# Side-chain swaps in a helical minibinder against a viral tail protein

The starting design is a 79-residue minibinder whose two helices lie against strands and loops of a tail protein from a viral metagenome. The target sequence may represent a single domain of that protein.

Target: MGTVYRYKPSSVVAVAGFWSGNTLKVLGDLCQQIYVKAATSTTVFDVSIIDPDTISIRKFTNITGVMNDLTPFPMSGINTIEIDNATVVDETFTVLVCVLER

Starting design: NFSFNKQGMKRMIYEMFQKMFELLHQEKQYYQAQLAKAAKKGNKKEIQELKKKIRKVNKMIQRAQELMEEAMEEVEEMM

Structure prediction before any mutation:
């Protein structure tokens, strides 16, 4: 059982429906949770995880209000988390990404 | 001493890359400010171009971190 790396940026505002943030280097093996919640429950948005090789390793489209994906997938290195196409201008989000580190 | 020289090299690599990260973050902040202006104008083409620039900066940050760690590892292995 390894430790859990938690990426939880303190201020997430999607300017023109767009926000991006970079994790610290993730030494983990398996992403266990991607949680993204809009402050406005009717906001529709997309979420992407982009790995160090610029590959979109996870993409979620047309999410309404909140997503909480618990499907494990491999994640390591510095990853970019993107929110795009948010339907509320300057929407505020809560972002949490949890990676099991070995 | 051998160990002493290794730490000095690592420190120089770290400081060089920290300056690069500072510049990359400043560039990202500049594009984010321009994105806010483009959004107020409703200029969809400019918005898309600025998103592309921000994505490019994110890629450069990822690559710079990889290069710094590779350089640190080479110093550790050569000594």
């Amino acid at each position: 059982m390894g430790t859990v790396y938690r990426y939880k940026p303190s201020s997430v505002v999607a300017v023109a429906g767009f926000w991006s943030g970079n994790t610290l280097k993730v030494l983990g093996d398996l992403c266990q949770q991607i949680y993204v919640k809009a402050a406005t429950s009717t906001t529709v948005f997309d979420v992407s995880i982009i790995d160090p090789d610029t590959i979109s390793i996870r993409k979620f489209t047309n999410i309404t209000g909140v997503m909480n994906d618990l499907t494990p997938f491999p994640m390591s290195g510095i990853n970019t988390i993107e929110i795009d196409n948010a339907t509320v201008v300057d929407e505020t989000f809560t972002v949490l990404v949890c990676v099991l580190e070995r | 001493n051998f160990s002493f020289n290794k730490q000095g090299m690592k420190r120089m690599i770290y400081e060089m890359f920290q300056k690069m990260f500072e510049l990359l973050h400043q560039e990202k902040q500049y594009y984010q400010a321009q994105l806010a202006k483009a959004a107020k104008k409703g200029n969809k083409k400019e918005i898309q171009e600025l998103k592309k620039k921000i994505r490019k900066v994110n890629k450069m940050i990822q690559r710079a971190q990889e290069l710094m760690e590779e350089a640190m590892e080479e110093v550790e292995e050569m000594m």

At one end of the interface, the binder's Leu35, Lys51, Ile54 and Arg55 gather around target Phe18, with the lysine and arginine also pairing with nearby acids. Further along, the binder's second helix passes target Ser20, Thr80 and Ile78 before reaching target Lys25.

All structures and outcomes here are computed predictions, and no affinity has been measured. Each round swaps residues in the working design, the best binder so far, and is judged against it.

## Round 1

The swaps are Lys28 to Tyr, Lys51 to Asp and Ile54 to Lys. Lys28 grazes target Ser20 and Gly21. Lys51 and Ile54 rest on target Phe18, and Lys51 forms a salt bridge with target Asp84.

Predicted affinity falls sharply, and no reliable pose emerges. An acid facing target Asp84 and a charge beside the aromatic ring are both plausible causes. The starting design stays.

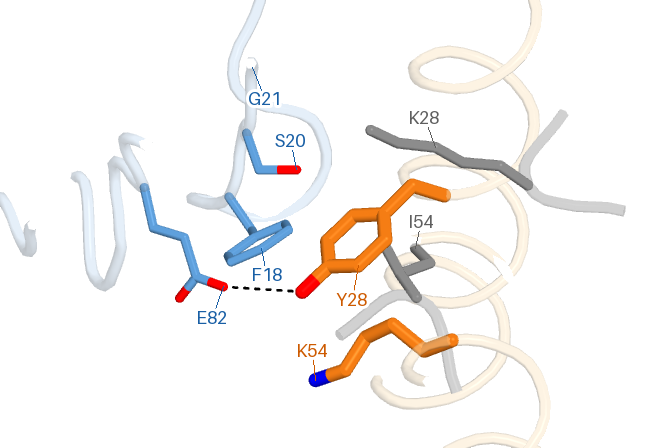
Lys28 to Tyr and Ile54 to Lys near target Phe18, Ser20, Gly21 and Glu82, with old side chains gray, new ones orange and target residues blue. These views use one predicted model apiece and draw its polar contacts as dashes; only those that persist from model to model count as bonds in the text.

## Round 2

This round changes Arg55 to His and Glu69 to Asp. Arg55 lies against target Phe18 and pairs with target Glu82 and Asp84, while Glu69 pairs with target Lys25.

Together the swaps greatly lower predicted affinity, leaving the binder's placement uncertain. Histidine, short and mostly neutral, probably cannot replace arginine between the acids. Neither swap is kept.

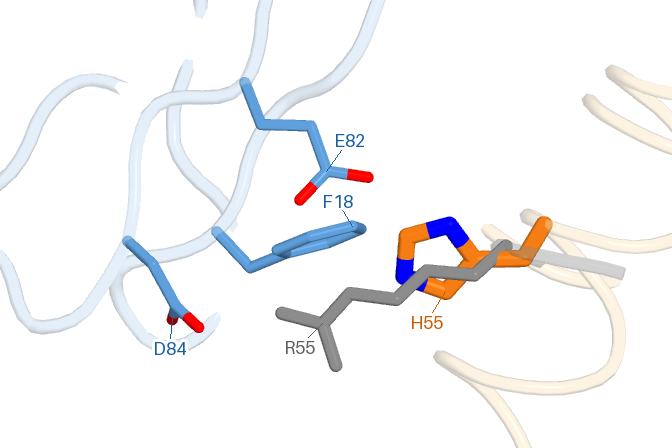
Arg55 to His beside target Phe18, Glu82 and Asp84.

## Round 3

Next come Lys51 to Met and Lys59 to Gln. Lys51 contacts target Phe18 and Asp84, and Lys59 leans on target Thr54.

The variant is predicted to bind far worse, with no dependable pose. Methionine offers a similar hydrocarbon stem but no charge, so losing the salt bridge may be responsible. The working design is unchanged.

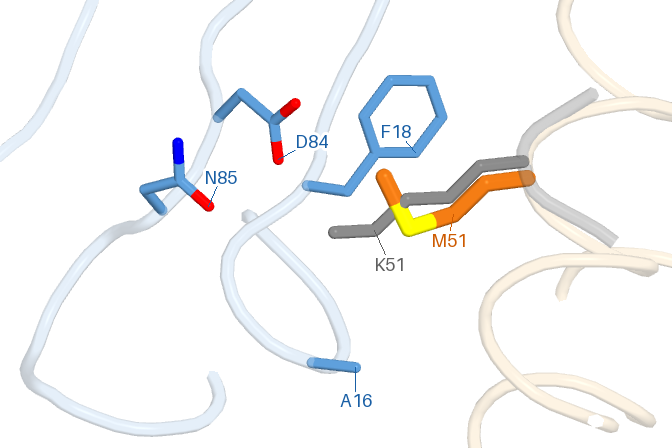
Lys51 to Met near target Ala16, Phe18, Asp84 and Asn85.

## Round 4

The swaps are Gln62 to Ile and Glu69 to Asp. Gln62 packs against target Ile78 and hydrogen-bonds to target Thr80 and the backbone of target Asp51 and Ile78. Glu69 both touches and pairs with target Lys25.

In the model, the pair appears to improve binding. Ile62 sits against target Pro52 and Ile78, Asp69 retains the salt bridge, and the binder's Asn58 gains contact with target Asn22. Nonpolar packing may suit this patch better than hydrogen bonds that compete with water, although neither swap is tested alone. Both are carried forward.

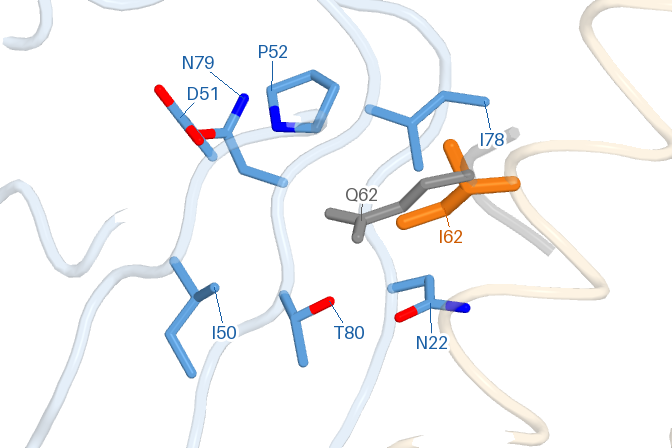
Gln62 to Ile among target Asn22, Pro52, Ile78 and Thr80.

## Round 5

This round combines Leu35 to Ile, Ile61 to Val and Gln65 to Leu. Leu35 covers target Val15 and Ala16, Ile61 brushes target Asn22, and Gln65 rests on target Ile78.

Predicted affinity drops steeply, and the complex has no trustworthy arrangement. Moving the branch point at position 35 could spoil a close fit, but the other swaps may contribute. All are discarded.

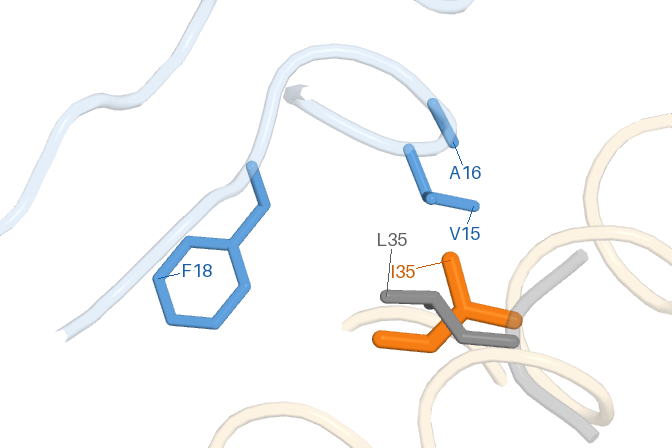
Leu35 to Ile beside target Val15, Ala16 and Phe18.

## Round 6

Here the swaps are Ala36 to Asp and Ala39 to Lys. Ala36 just reaches target Val15, and Ala39 sits against target Ala16.

The effect is a large loss of predicted affinity, without a settled pose. Larger, charged side chains probably fit poorly where the first helix approaches this nonpolar patch. Both alanines stay.

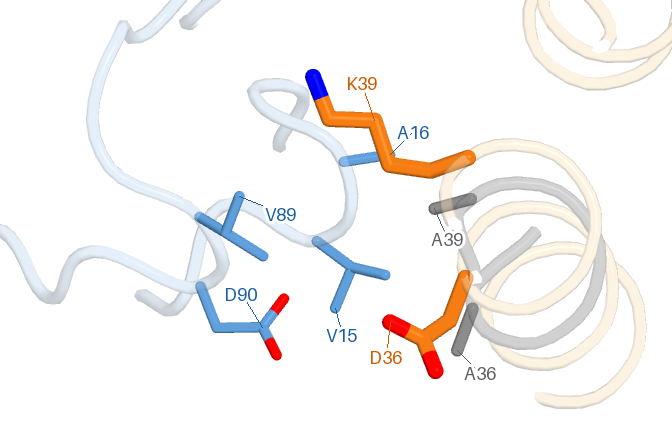
Ala36 to Asp and Ala39 to Lys near target Val15, Ala16, Val89 and Asp90.

## Round 7

The round pairs Gln32 to Trp with Arg55 to Leu. Gln32 has no consistent target contact, whereas Arg55 engages target Phe18, Glu82 and Asp84.

This variant is expected to bind much more weakly and cannot be placed reliably. Leucine cannot form salt bridges, and tryptophan may add crowding. The swaps are dropped.

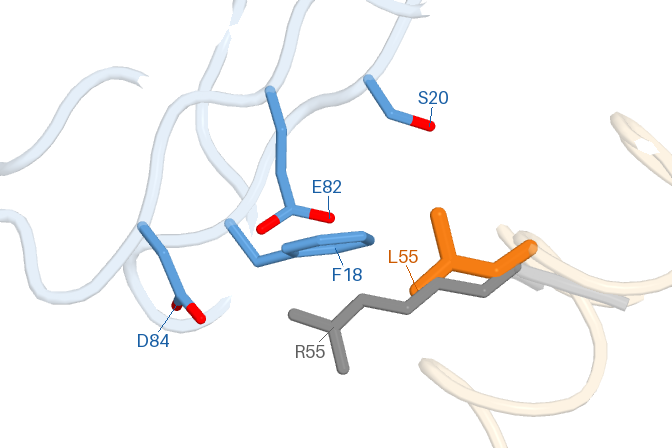
Arg55 to Leu near target Phe18, Ser20, Glu82 and Asp84.

## Round 8

The swaps are Ala39 to Pro and Lys51 to Arg. Ala39 touches target Ala16, and Lys51 spans target Phe18 and Asp84.

The modelled binder appears far worse, with no convincing pose. Proline may distort the first helix, so the result does not establish whether arginine, which preserves the charge, could serve at position 51. Neither is retained.

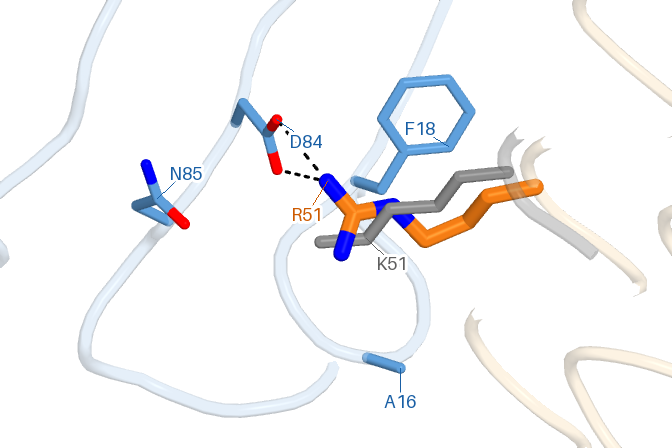
Lys51 to Arg near target Ala16, Phe18, Asp84 and Asn85.

## Round 9

This round tries Lys51 to Ala and Ile62 to Val. Lys51 meets target Phe18 and Asp84, while Ile62 meets target Pro52 and Ile78.

Predicted affinity falls a long way, and the pose becomes uncertain. Shortening both side chains plausibly costs packing at two separate patches, as well as a salt bridge. The working design stands.

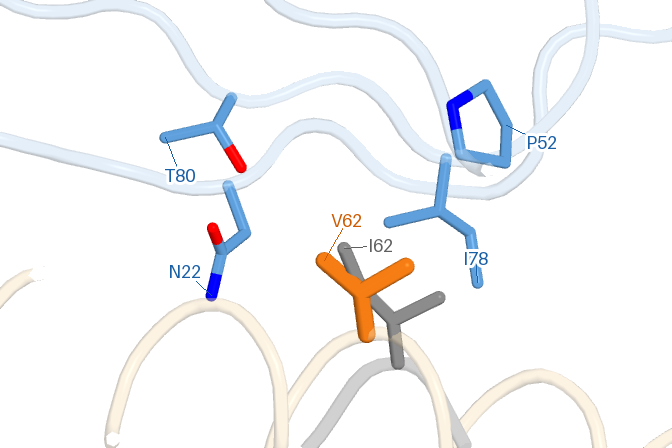
Ile62 to Val among target Asn22, Pro52, Ile78 and Thr80.

## Round 10

Next are Glu66 to Arg and Asp69 to Ile. Glu66 skims target Pro52, and Asp69 pairs with target Lys25.

These swaps lower predicted affinity. Arg66 gains a salt bridge to target Asp53 and a hydrogen bond to the backbone of target Pro52. However, Ile69 merely packs against target Lys25, and the binder's Asn58 loses its contact with target Asn22. The losses seem to outweigh the gains, and both swaps are set aside.

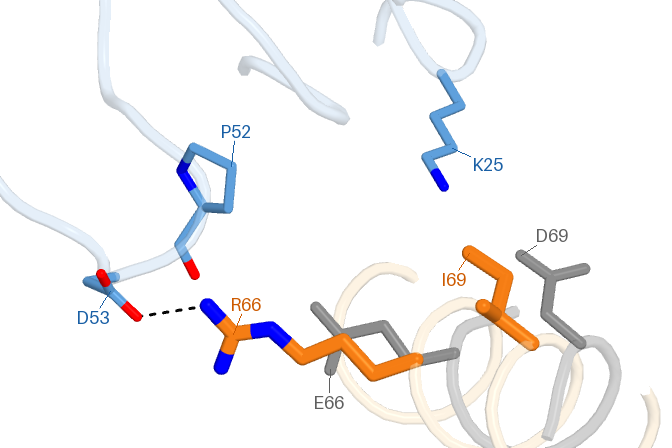
Glu66 to Arg and Asp69 to Ile beside target Lys25, Pro52 and Asp53.

## Round 11

The swaps are Leu67 to Thr and Ala71 to Leu, at second-helix positions with no steady hold on the target.

The variant is predicted to bind about as well as before. Neither new residue engages the target, which probably explains the indifference. The working design is retained.

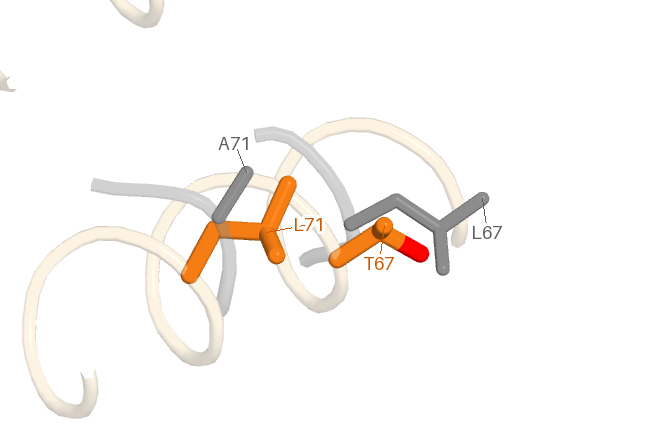
Leu67 to Thr and Ala71 to Leu, with no target residue close enough to draw.

## Round 12

This round joins Lys59 to Gln with Ile61 to Met. Lys59 rests on target Thr54, and Ile61 lightly touches target Asn22.

In the model, the binder appears much improved. Both new residues keep their predecessors' contacts, while the binder's Asn58 gains a backbone hydrogen bond with target Asn22. The helix may seat better, though the contacts hardly explain so large a gain. Both swaps are carried forward. Since Gln59 also appeared in round 3, suspicion for that loss now rests mainly on Met51.

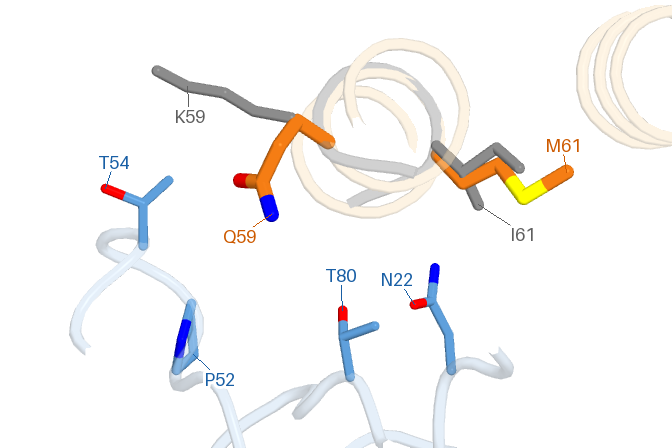
Lys59 to Gln and Ile61 to Met near target Asn22, Pro52, Thr54 and Thr80.

## Round 13

The swaps are Glu22 to Asp and Glu66 to Asn. The binder's Glu22 makes no lasting target contact, and Glu66 grazes target Pro52.

Predicted affinity stays roughly level. Asp22 remains uninvolved, while Asn66 hydrogen-bonds to target Lys25, perhaps gaining little over the water it displaces. Neither swap is adopted.

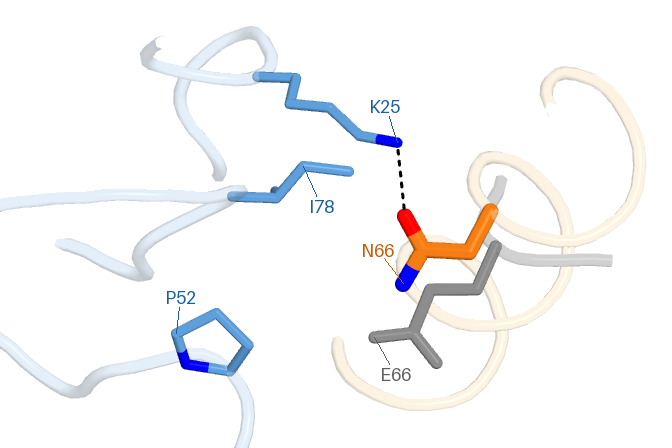
Glu66 to Asn near target Lys25, Pro52 and Ile78.

## Round 14

This round makes Gln32 to Glu, Leu35 to Phe and Lys51 to Glu. Gln32 brushes target Val15, Leu35 covers target Val15 and Ala16, and Lys51 contacts target Phe18 and Asp84.

The combination cuts predicted affinity severely and yields no reliable pose. Glu51 would be expected to repel target Asp84, and Phe35 may be too bulky. None is kept.

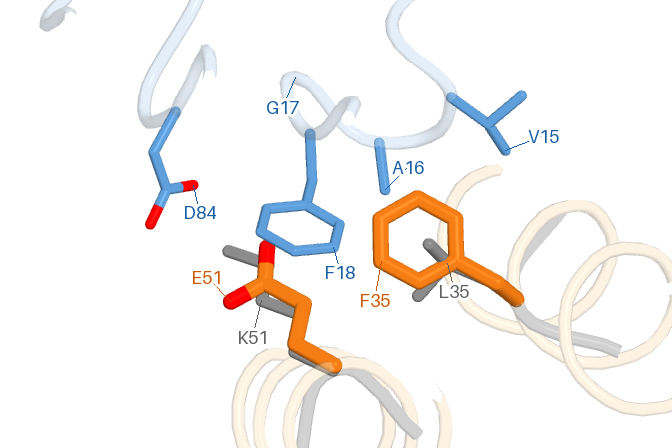
Leu35 to Phe and Lys51 to Glu, laid onto the earlier design's pose, near target Val15, Ala16, Phe18 and Asp84.

## Round 15

The swaps are Lys28 to Arg and Met61 to Phe. Lys28 now hydrogen-bonds to the backbone of target Ser20, and Met61 just reaches target Asn22.

The variant is predicted to bind far worse. Arg28 loses the hydrogen bond, and both new residues only skim target Asn22. The lost bond may matter, as may a rigid ring replacing flexible methionine. The working design stays.

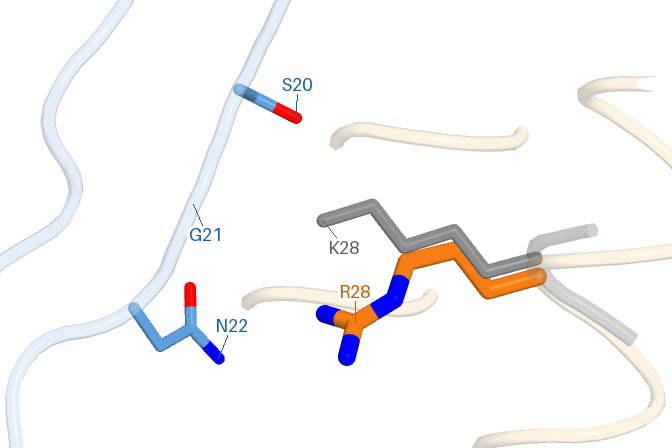
Lys28 to Arg beside target Ser20, Gly21 and Asn22.

## Round 16

Here the swaps are Leu35 to Asp and Arg55 to Phe. Leu35 lies on target Val15 and Ala16, and Arg55 on target Phe18, with its charge toward target Glu82 and Asp84.

Modelled binding appears much weaker, and no pose is dependable. The pair puts a charge against a nonpolar patch and removes one from an acidic patch, either of which could be costly. Both are discarded.

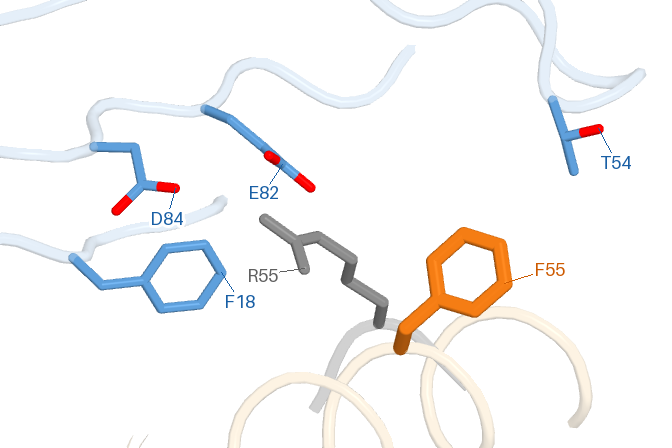
Arg55 to Phe, laid onto the earlier design's pose, near target Phe18, Thr54, Glu82 and Asp84.

## Round 17

This round makes Arg11 to Lys, Met20 to Ile and Leu23 to Gly, all at first-helix positions lacking consistent target contact.

Predicted affinity is essentially unchanged. The replacements also stay clear of the target, which may explain why even a helix-loosening glycine is tolerated. They are not carried forward.

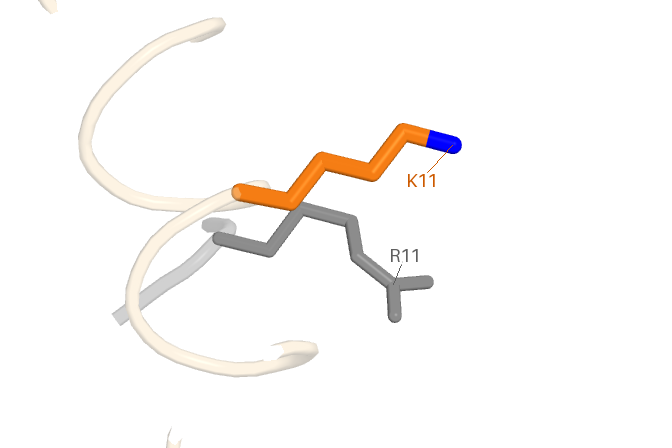
Arg11 to Lys, with no target residue near enough to show.

## Round 18

The swaps are Gln32 to Val, Ala39 to Gly and Met79 to Phe. Gln32 grazes target Val15, Ala39 rests on target Ala16, and Met79, at the chain's end, has no steady target contact.

Together they raise predicted affinity. Val32 packs against target Val15, Gly39 only brushes target Ala16, and Phe79 remains uninvolved. The new nonpolar contact is the likeliest explanation, although it is not isolated. All three enter the working design.

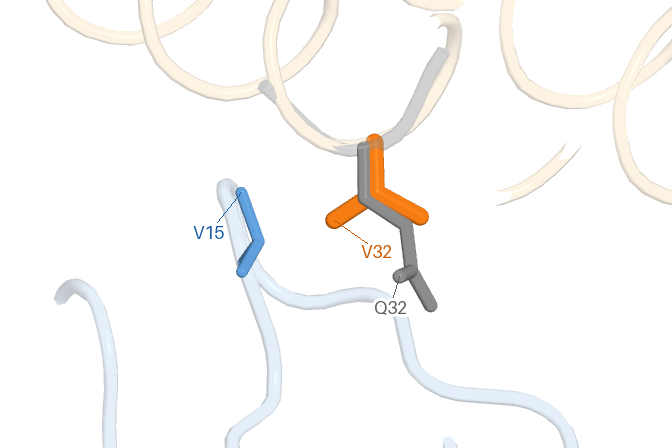
Gln32 to Val beside target Val15.

## Round 19

This round combines Phe4 to Pro, Lys37 to Glu and Glu66 to Asn. Phe4 and Lys37 do not consistently touch the target, and Glu66 skims target Pro52.

The variant is expected to bind about the same. Pro4 and Glu37 make no steady contact, and Asn66 again hydrogen-bonds to target Lys25 without evident benefit. The working design is unchanged.

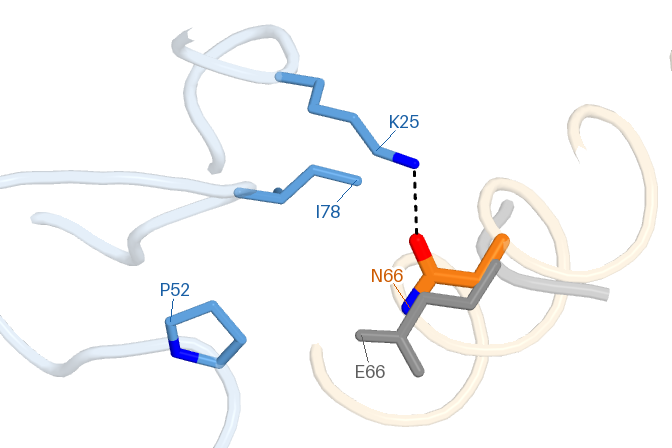
Glu66 to Asn beside target Lys25, Pro52 and Ile78.

## What the target wants from a binder

The best design is that of round 18, which has a confidently modelled interface and is predicted to bind far better than the start. It carries Val32, Gly39, Gln59, Met61, Ile62, Asp69 and Phe79.

Final design: NFSFNKQGMKRMIYEMFQKMFELLHQEKQYYVAQLAKAGKKGNKKEIQELKKKIRKVNQMMIRAQELMDEAMEEVEEMF

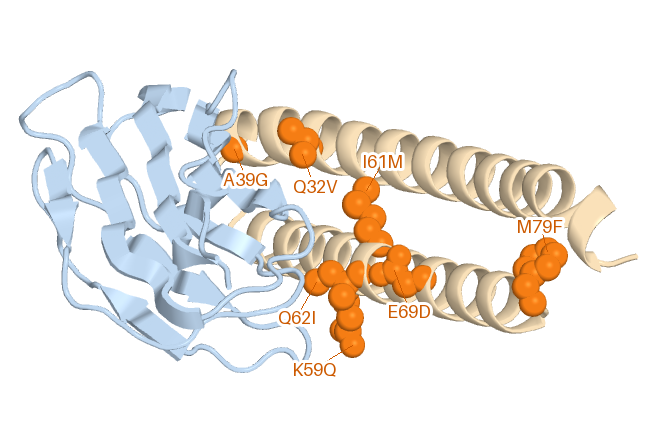
The whole final complex, with the target pale blue, the binder pale orange and side chains that differ from the start as orange spheres.

The predictions favor long, positive side chains at binder positions 51 and 55, where lysine and arginine lay their stems on target Phe18 and their charges by target Asp84 and, for Arg55, Glu82. Every variant altering either fares far worse, though always with other swaps present. Beside them, the favored surface is aliphatic: Val32 and Leu35 against target Val15, and Ile54 against target Phe18, with a small residue at position 39.

Along the rest of the site, the predictions favor hydrogen bonds from Lys28 and Asn58 to the target's Ser20 to Asn22 stretch, Gln59 on target Thr54 with Met61 nearby, and Ile62 and Gln65 against target Ile78. Complementary charges complete the modelled interface, with Arg63 at target Asp53 and Asp69 at target Lys25, although position 63 is never varied.

The predictions argue against acids facing target Asp84, charge or bulk near target Val15 and Ala16, proline at position 39, and giving up the acid at position 69. Extra polar contacts from position 66, and changes confined to positions away from the interface, bring no predicted gain in the combinations tried.